# A helical minibinder against a DUF892 family protein

The starting design was a 73-residue minibinder that laid its first helix across a DUF892 family protein from Micrococcaceae, with its second helix lending support.

Target sequence: MPHNTIDQMTLHRYLGEHLLGSESGLNHFKAAHHTWAGTAYADRFESLHRQVKDDQADLKRIMDRLGCRQRPLARLLAPVAKLAGHANPFNPLRMRKLAAAQVQLDVLTGLLNAKLRMWQTLLLMLPHDPRLDQALLQDLSHRAESQISQLKALSDETWPERFAPQEHENQEERRR

Starting binder sequence: MSGFTPDEQRRVDRFVIVAFVYYYAEQHNDPDIVMAKVVELVELLFAGYSDEQKRALLDFGAEYVEAIARARS

Here is the predicted structure of the unmutated complex.
């Protein structure tokens, strides 16, 4: 019961915002997988997407144990919100690959660092809330650190493609 | 992937900006450089948004960049 030393409304709001951020993270990792489709990097981005999805499932379990209310996904309202993310007929990543790919990688890294901070904050709360699982939170923290390291490696390895001349994008026009 | 309500999308967009600004500000002390990256973010990831929506995101990002810079002085 000793959760009375932690403001429950603030805690639930904090975790709720991170749950929403994790949904965005899944969308961005899926977009990165599409950006690098057909390259040697594709499977690594797909693996990160799955790892982040597993972390989100664990976050939902933690929130359930803490009594946080989780809203069901709003499937019928999704088409309007999805149009902003999916219906762009000229994906900037295809036309400005270097700049968009760098921003994409930086967004992913920022989101992973925000997630790591959340796990670390929950670890600080361990003495105050027996519903928190130390082993799980330590594992989630290590998984986030690994994901950040993997993304850094991908960023370091993809720089030649990100700074390559744009001839790859014009090759289809020459064949026409 | 699950869809967001309009309010949830606004909150998600702000969350992304905060995470991006915080990460990039840790690498650069110059708030003008960080803000230039926020402008690039908005142009690339929010390209389909209206000018009013983009301006709101830029204003929010600028407030956060300035707050970080002020805290460092």
């Amino acid at each position: 019961m000793p959760h009375n030393t932690i403001d429950q409304m603030t805690l639930h709001r904090y975790l709720g915002e991170h749950l929403l951020g994790s949904e965005s993270g899944l969308n961005h990792f899926k977009a990165a997988h599409h950006t690098w489709a057909g390259t040697a990097y594709a499977d690594r981005f797909e693996s990160l997407h799955r790892q982040v999805k597993d972390d989100q499932a664990d976050l939902k379990r933690i929130m359930d144990r803490l009594g946080c209310r989780q809203r069901p996904l709003a499937r019928l309202l999704a088409p309007v919100a999805k149009l902003a993310g999916h219906a762009n007929p000229f994906n900037p990543l295809r036309m400005r690959k270097l700049a968009a790919a760098q921003v994409q990688l930086d967004v992913l890294t920022g989101l992973l660092n925000a997630k790591l901070r959340m796990w670390q904050t929950l670890l600080l709360m361990l003495p105050h809330d027996p519903r928190l699982d130390q082993a799980l939170l330590q594992d989630l923290s290590h998984r986030a650190e690994s994901q950040i390291s993997q993304l850094k490696a991908l960023s370091d390895e993809t720089w030649p493609e990100r700074f390559a001349p744009q001839e790859h994008e014009n090759q289809e026009e020459r064949r026409r | 992937m699950s869809g967001f309500t309009p309010d949830e999308q606004r909150r998600v967009d702000r969350f992304v900006i905060v995470a991006f600004v915080y990460y990039y500000a840790e690498q650069h002390n110059d708030p003008d450089i960080v803000m230039a990256k926020v402008v690039e973010l908005v142009e690339l990831l929010f390209a389909g948004y209206s000018d009013e929506q983009k301006r709101a995101l830029l204003d929010f990002g600028a407030e956060y960049v300035e707050a970080i810079a002020r805290a460092r002085s």

Early in helix 1, binder E8 and R11 formed salt bridges with target R71 and E17, and V12 leaned on target L20. Binder F15 and A19 met the surface around target L111, while F20, Y23 and Y24 gathered near target D106. From helix 2, binder E40 and L44 reached target V103.

All structures and binding outcomes here were computed by a model, not measured. Each candidate was built on the baseline, the best design up to that point, and compared with it.

## Helix 1 and the loop before it

The first candidate changed V to I at position 12, where the valine rested against target L20 and S24. Predicted affinity was lower, and the baseline stayed. Isoleucine touched the same residues, but the binder shifted, and its Y22 gained a hydrogen bond to target R117. The site may have had little room for an extra carbon.

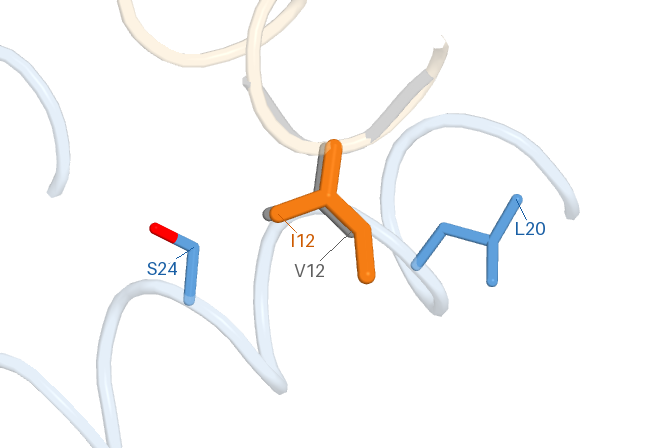
V to I at binder position 12 near target L20 and S24, with the old side chain gray, the new one orange and target residues blue. The close-ups each come from a single predicted structure, whose polar contacts are dashed; the description keeps to bonds found in a majority of the models.

The next candidate combined G to I at position 3 with Y to K at position 22. The loop glycine had no lasting contact, and the tyrosine lay against target R117. Predicted affinity was about the same, so neither edit was kept. Isoleucine reached target A78, while lysine made no consistent contact. A gain and a loss may have cancelled, or both positions may have mattered little.

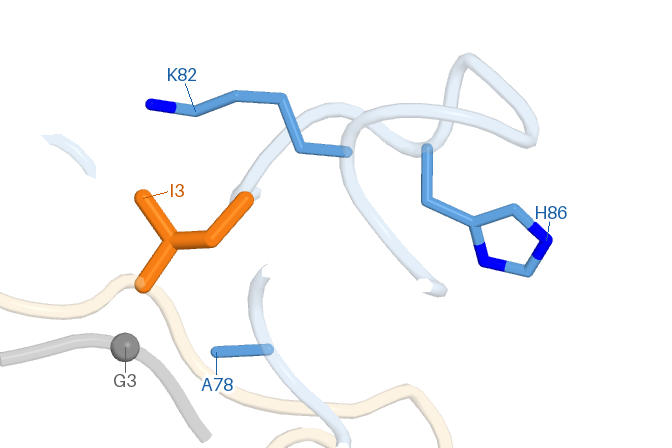
G to I at binder position 3, with target A78, K82 and H86.

Another edit was Y to E at position 23, whose ring covered target D106, T109 and G110. This candidate was far less likely to bind, by the model, and was dropped. It could not be placed reliably on the target. Glutamate probably both removed a broad contact surface and put a negative charge beside that of target D106.

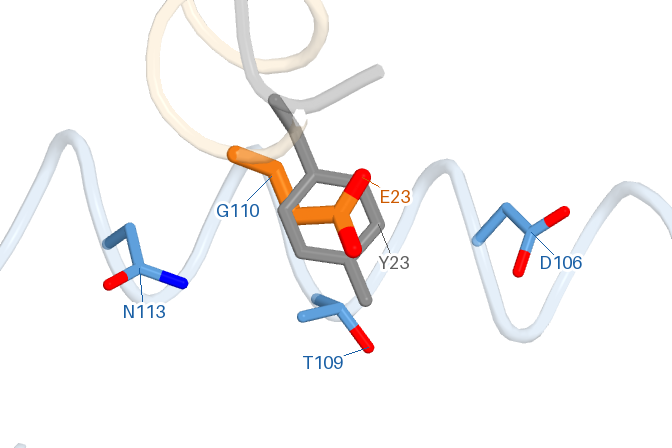
Y to E at binder position 23, with target D106, T109, G110 and N113.

## The middle of helix 1 and its surroundings

V to E at position 16 came together with Y to Q at position 24. The valine had touched target V107, and the tyrosine target D106. Predicted affinity was much higher, and this candidate became the baseline. Binder E16 hydrogen-bonded to target S24 and H28 and formed a salt bridge with target K82, while binder Q24 hydrogen-bonded to target D106. The binder also moved, its L44 leaving target V103 and its L45 leaving target H28. A carboxylate plausibly suited the polar groups that valine could not engage, although this pair alone could not apportion the credit.

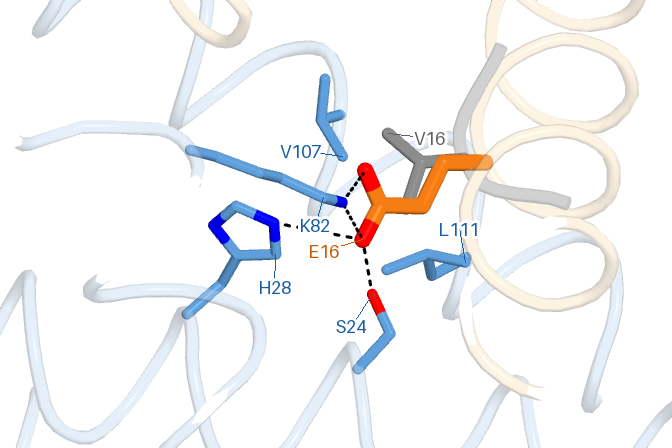
V to E at binder position 16, with target S24, H28, K82, V107 and L111.

Next came F to M at position 20, where the ring sat against target D106 and V107. The predicted effect was roughly neutral, and phenylalanine was retained. Methionine kept both partners, suggesting that a long, flexible hydrophobic chain could stand in for the ring. Elsewhere, binder F4 and L41 picked up target L20 and V107, respectively, and binder Q24 lost its hydrogen bond.

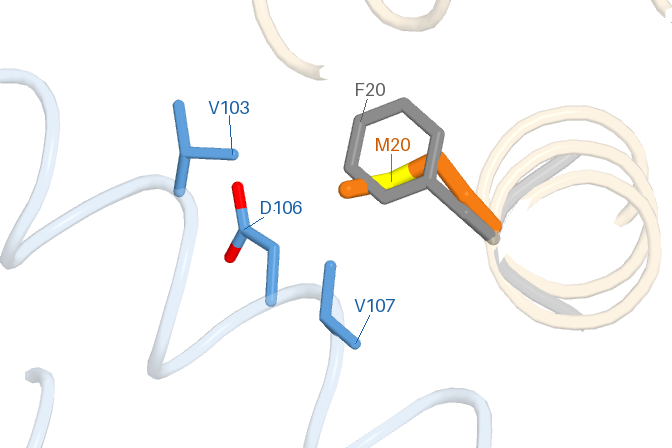
F to M at binder position 20, with target V103, D106 and V107.

One candidate paired R to L at position 11 with E to D at position 43. The arginine had bridged to target E17 and touched target L20, whereas the glutamate, in helix 2, had no regular partner. The pair was expected to reduce affinity and was set aside. Leucine kept only the L20 contact, and aspartate formed a salt bridge with target R96. The new bridge may not have repaid the loss of the old one, but the edits were not separated.

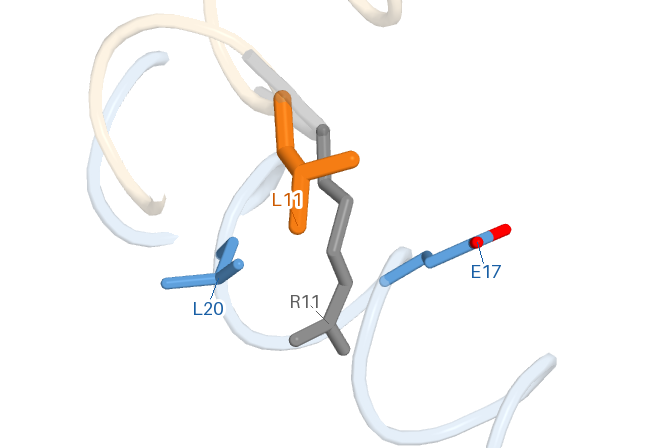
R to L at binder position 11, with target E17 and L20.

The following edit was E to S at position 16, where the baseline's glutamate engaged target S24, H28 and K82. Predicted affinity fell sharply, so glutamate stayed. Serine held only the hydrogen bond to S24, and the binder shifted. Being polar was apparently not enough, since serine lacked both the reach and the charge to serve the other partners.

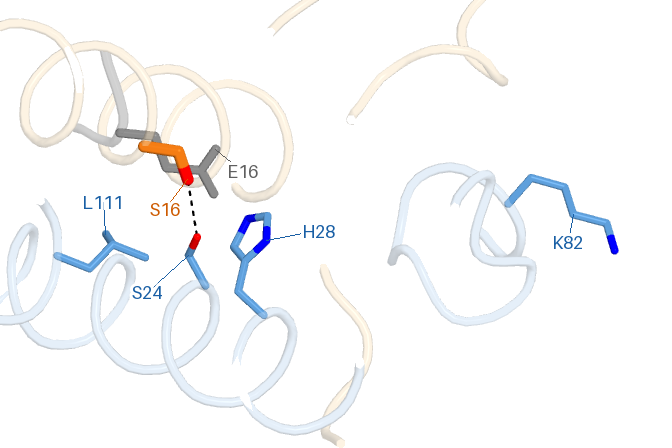
E to S at binder position 16, with target S24, H28, K82 and L111.

## The N-terminal loop and the start of helix 1

G to Y at position 3 replaced a glycine that only grazed target A74 and L77. The model found the candidate about as likely to bind as the baseline, which remained in place. Tyrosine settled against target L77 and the binder moved, with its S2 hydrogen-bonding to target E23 and its F4 and E8 meeting target L20. These added contacts brought no clear benefit, perhaps because a mobile chain end paid a price for becoming ordered.

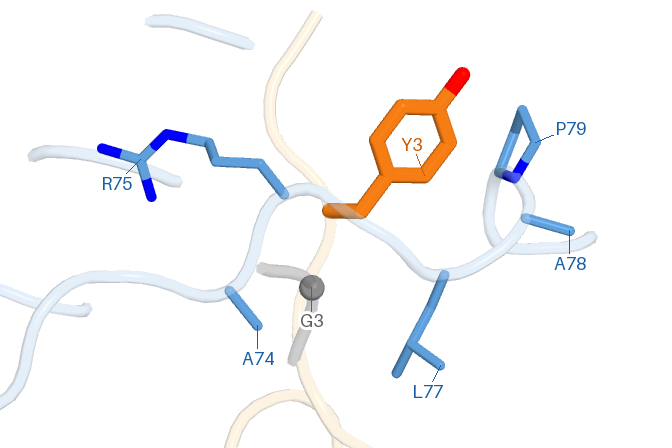
G to Y at binder position 3, with target A74, R75, L77, A78 and P79.

Q to W at position 9 was then tried with R to F at position 11. The glutamine had brushed target A78 and K82, and the arginine had paired with target E17 and touched L20. The predicted effect was strongly negative, and both edits were discarded. Tryptophan found no stable partner, and phenylalanine lay against E17 and L20 without a charge to offer. The binder shifted, and its F15 lost target E17 and A114. As with leucine at position 11, the missing salt bridge was a plausible cause, though the bulky tryptophan could also have contributed.

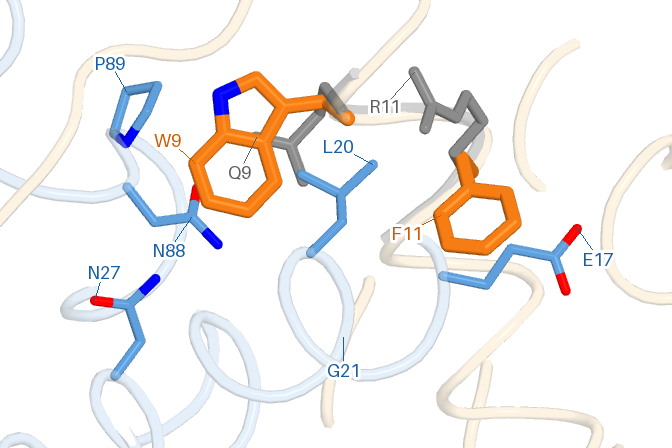
R to F at binder position 11 and Q to W at position 9, with the old binder laid onto the new pose and target E17, L20, G21, N27, N88 and P89 drawn.

## The surface around target D106

With Y to K at position 23, the ring over target D106, T109 and G110 was exchanged for a positively charged chain. This candidate was less likely to bind, by the model, and was not adopted. Lysine kept those neighbors and added a salt bridge to D106. Its charge probably explained why it fared less badly than glutamate, but a thin, flexible chain seemed a poorer cover than a flat ring.

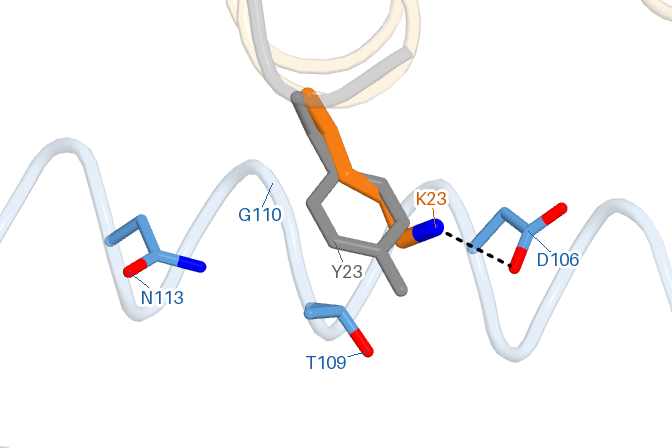
Y to K at binder position 23, with target D106, T109, G110 and N113.

A further candidate joined D to M at position 13 with F to L at position 20. The aspartate had formed a salt bridge with target K82, and the phenylalanine had contacted target D106 and V107. Predicted affinity was far lower, leaving the baseline unchanged. The model found no trustworthy placement for this binder. Either the lost charge pair or the shorter, branched leucine could have been responsible.

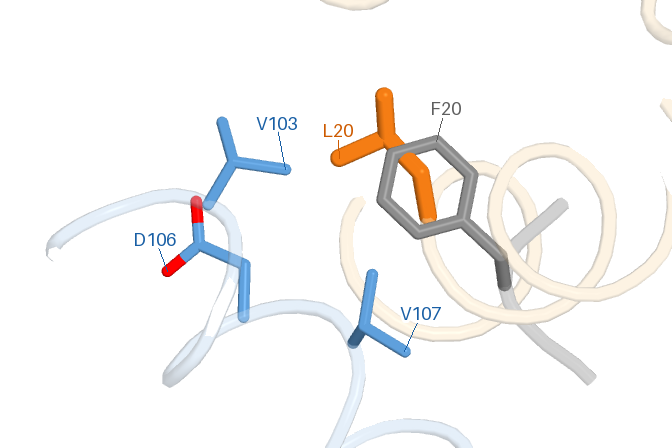
F to L at binder position 20, with target V103, D106 and V107.

F to M at position 20 returned alongside E to V at position 26. The phenylalanine had lain against target D106 and V107, while the glutamate only skimmed target R117. Together the edits were expected to reduce affinity greatly, and they were rejected. Methionine again kept both partners, and valine had no persistent contact. Since methionine alone had been neutral, suspicion fell on the valine or the combination. The contacts explained little, though lost attraction to R117 or valine's weak preference for helices might have mattered.

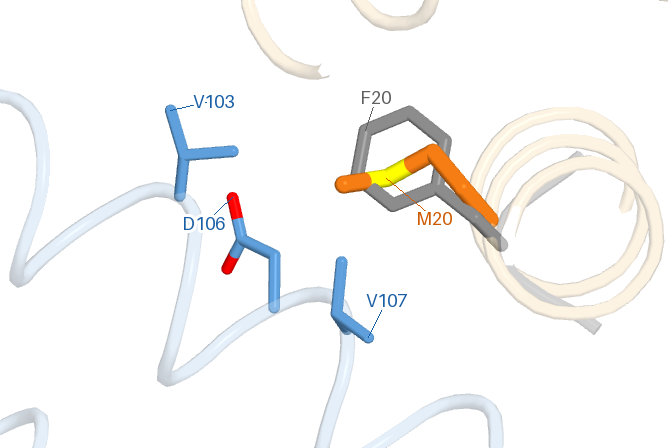
F to M at binder position 20, with target V103, D106 and V107.

## The face of helix 1 and the adjoining loop

F to L at position 4 was combined with A to M at position 19. The phenylalanine had touched target E23, and the alanine sat close to target G110 and L111. The predicted effect was large and negative, so the baseline held. Leucine met target L76 instead, while methionine touched target L111 and A114, and binder F15 lost its own contact with A114. Methionine may have crowded a spot suited to a small residue, but the loop edit could not be excluded.

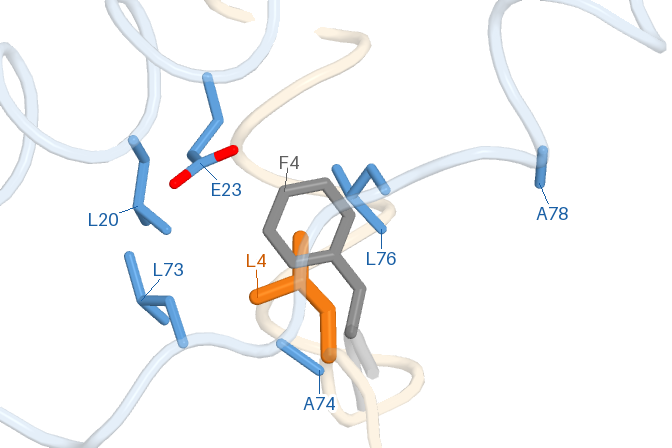
F to L at binder position 4, with target L20, E23, L73, A74, L76 and A78.

E to G at position 16 removed the side chain that linked target S24, H28 and K82. Predicted affinity dropped steeply, and the edit was not carried forward. No dependable arrangement of the complex emerged. Glycine could supply none of the carboxylate's interactions and may also have loosened the helix.

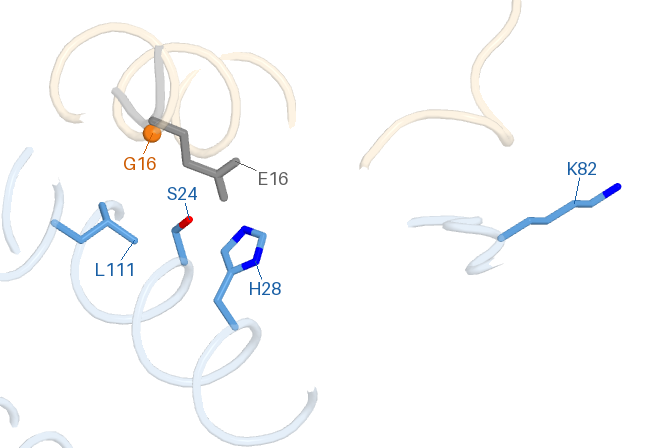
E to G at binder position 16, with target S24, H28, K82 and L111.

T to S at position 5 altered a loop residue with no sustained target contact. The edit was expected to enhance affinity, and the candidate became the baseline. Serine itself only grazed target A74 and R75, but its neighbors gained contacts. Binder F4 rested on target L77, and binder E8 and Q9 hydrogen-bonded to the backbone of target A74 and L77, respectively, although binder Q24 lost its bond to target D106. Removing a methyl group may have let the start of the helix nestle against this target loop.

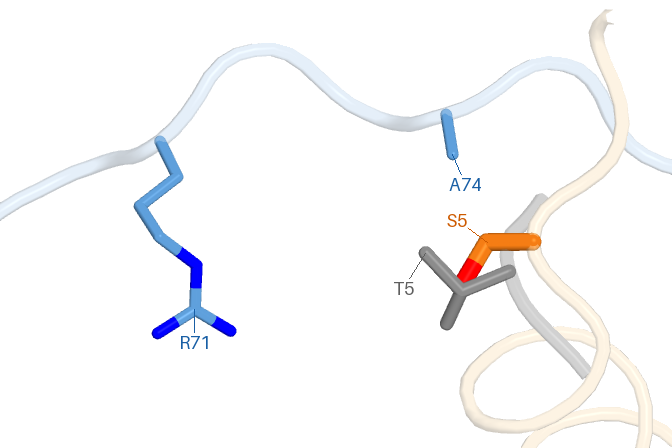
T to S at binder position 5, with target R71 and A74.

On that baseline, E to K at position 16 reversed the charge facing target S24, H28 and K82. The model rated this candidate much less likely to bind, and glutamate was kept. Lysine engaged only target H28, with a hydrogen bond. The binder shifted and lost the contacts its F4, E8 and Q9 had just gained. Repulsion from target K82 was a likely cause, consistent with the poorer predictions for every replacement that lacked a negative charge.

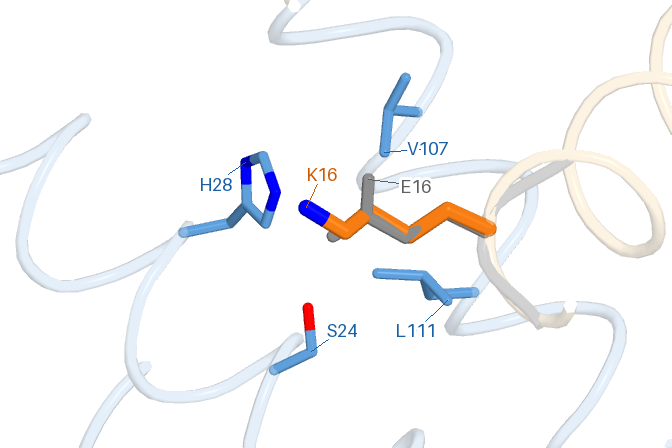
E to K at binder position 16, with the old binder laid onto the new pose and target S24, H28, V107 and L111 drawn.

## What the target asked of a binder

The best design carried T to S at position 5, V to E at position 16 and Y to Q at position 24. Its modelled interface was confident, and its predicted affinity was much higher than that of the starting design.

Final binder sequence: MSGFSPDEQRRVDRFEIVAFVYYQAEQHNDPDIVMAKVVELVELLFAGYSDEQKRALLDFGAEYVEAIARARS

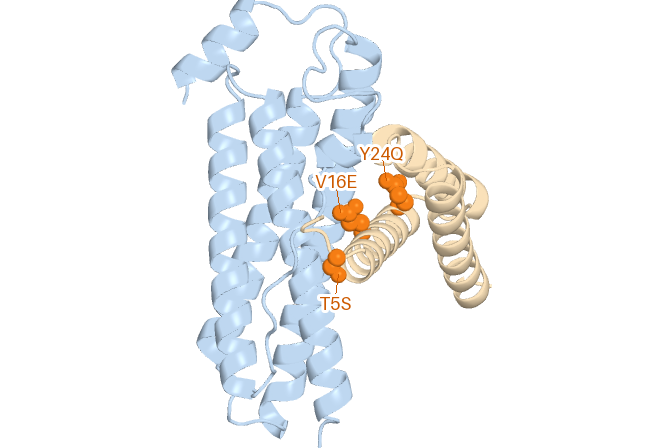
The whole final complex, with the target pale blue, the binder pale orange and the side chains that differ from the start as orange spheres.

Most clearly, the predictions favored glutamate at binder position 16, long and acidic enough to join target S24, H28 and K82. They also favored tyrosine at 23 over target D106, T109 and G110, valine at 12 against target L20, and serine at 5 beside the target loop. Position 20 accepted phenylalanine or methionine against target V107. Position 3 seemed indifferent, and the value of glutamine at 24 remained unresolved.

Paired edits gave weaker support for keeping binder R11 opposite target E17, D13 opposite target K82, a small residue at 19 and glutamate at 26. Binder F15, helix 2 residues E40, L41, L44 and L45, and the following loop against target K82 completed the interface but were never varied.

The predictions argued against a short or positive residue at binder position 16, either charge at 23 and extra bulk at 12. More tentatively, they discouraged trading the charged residues of helix 1 for hydrophobic ones.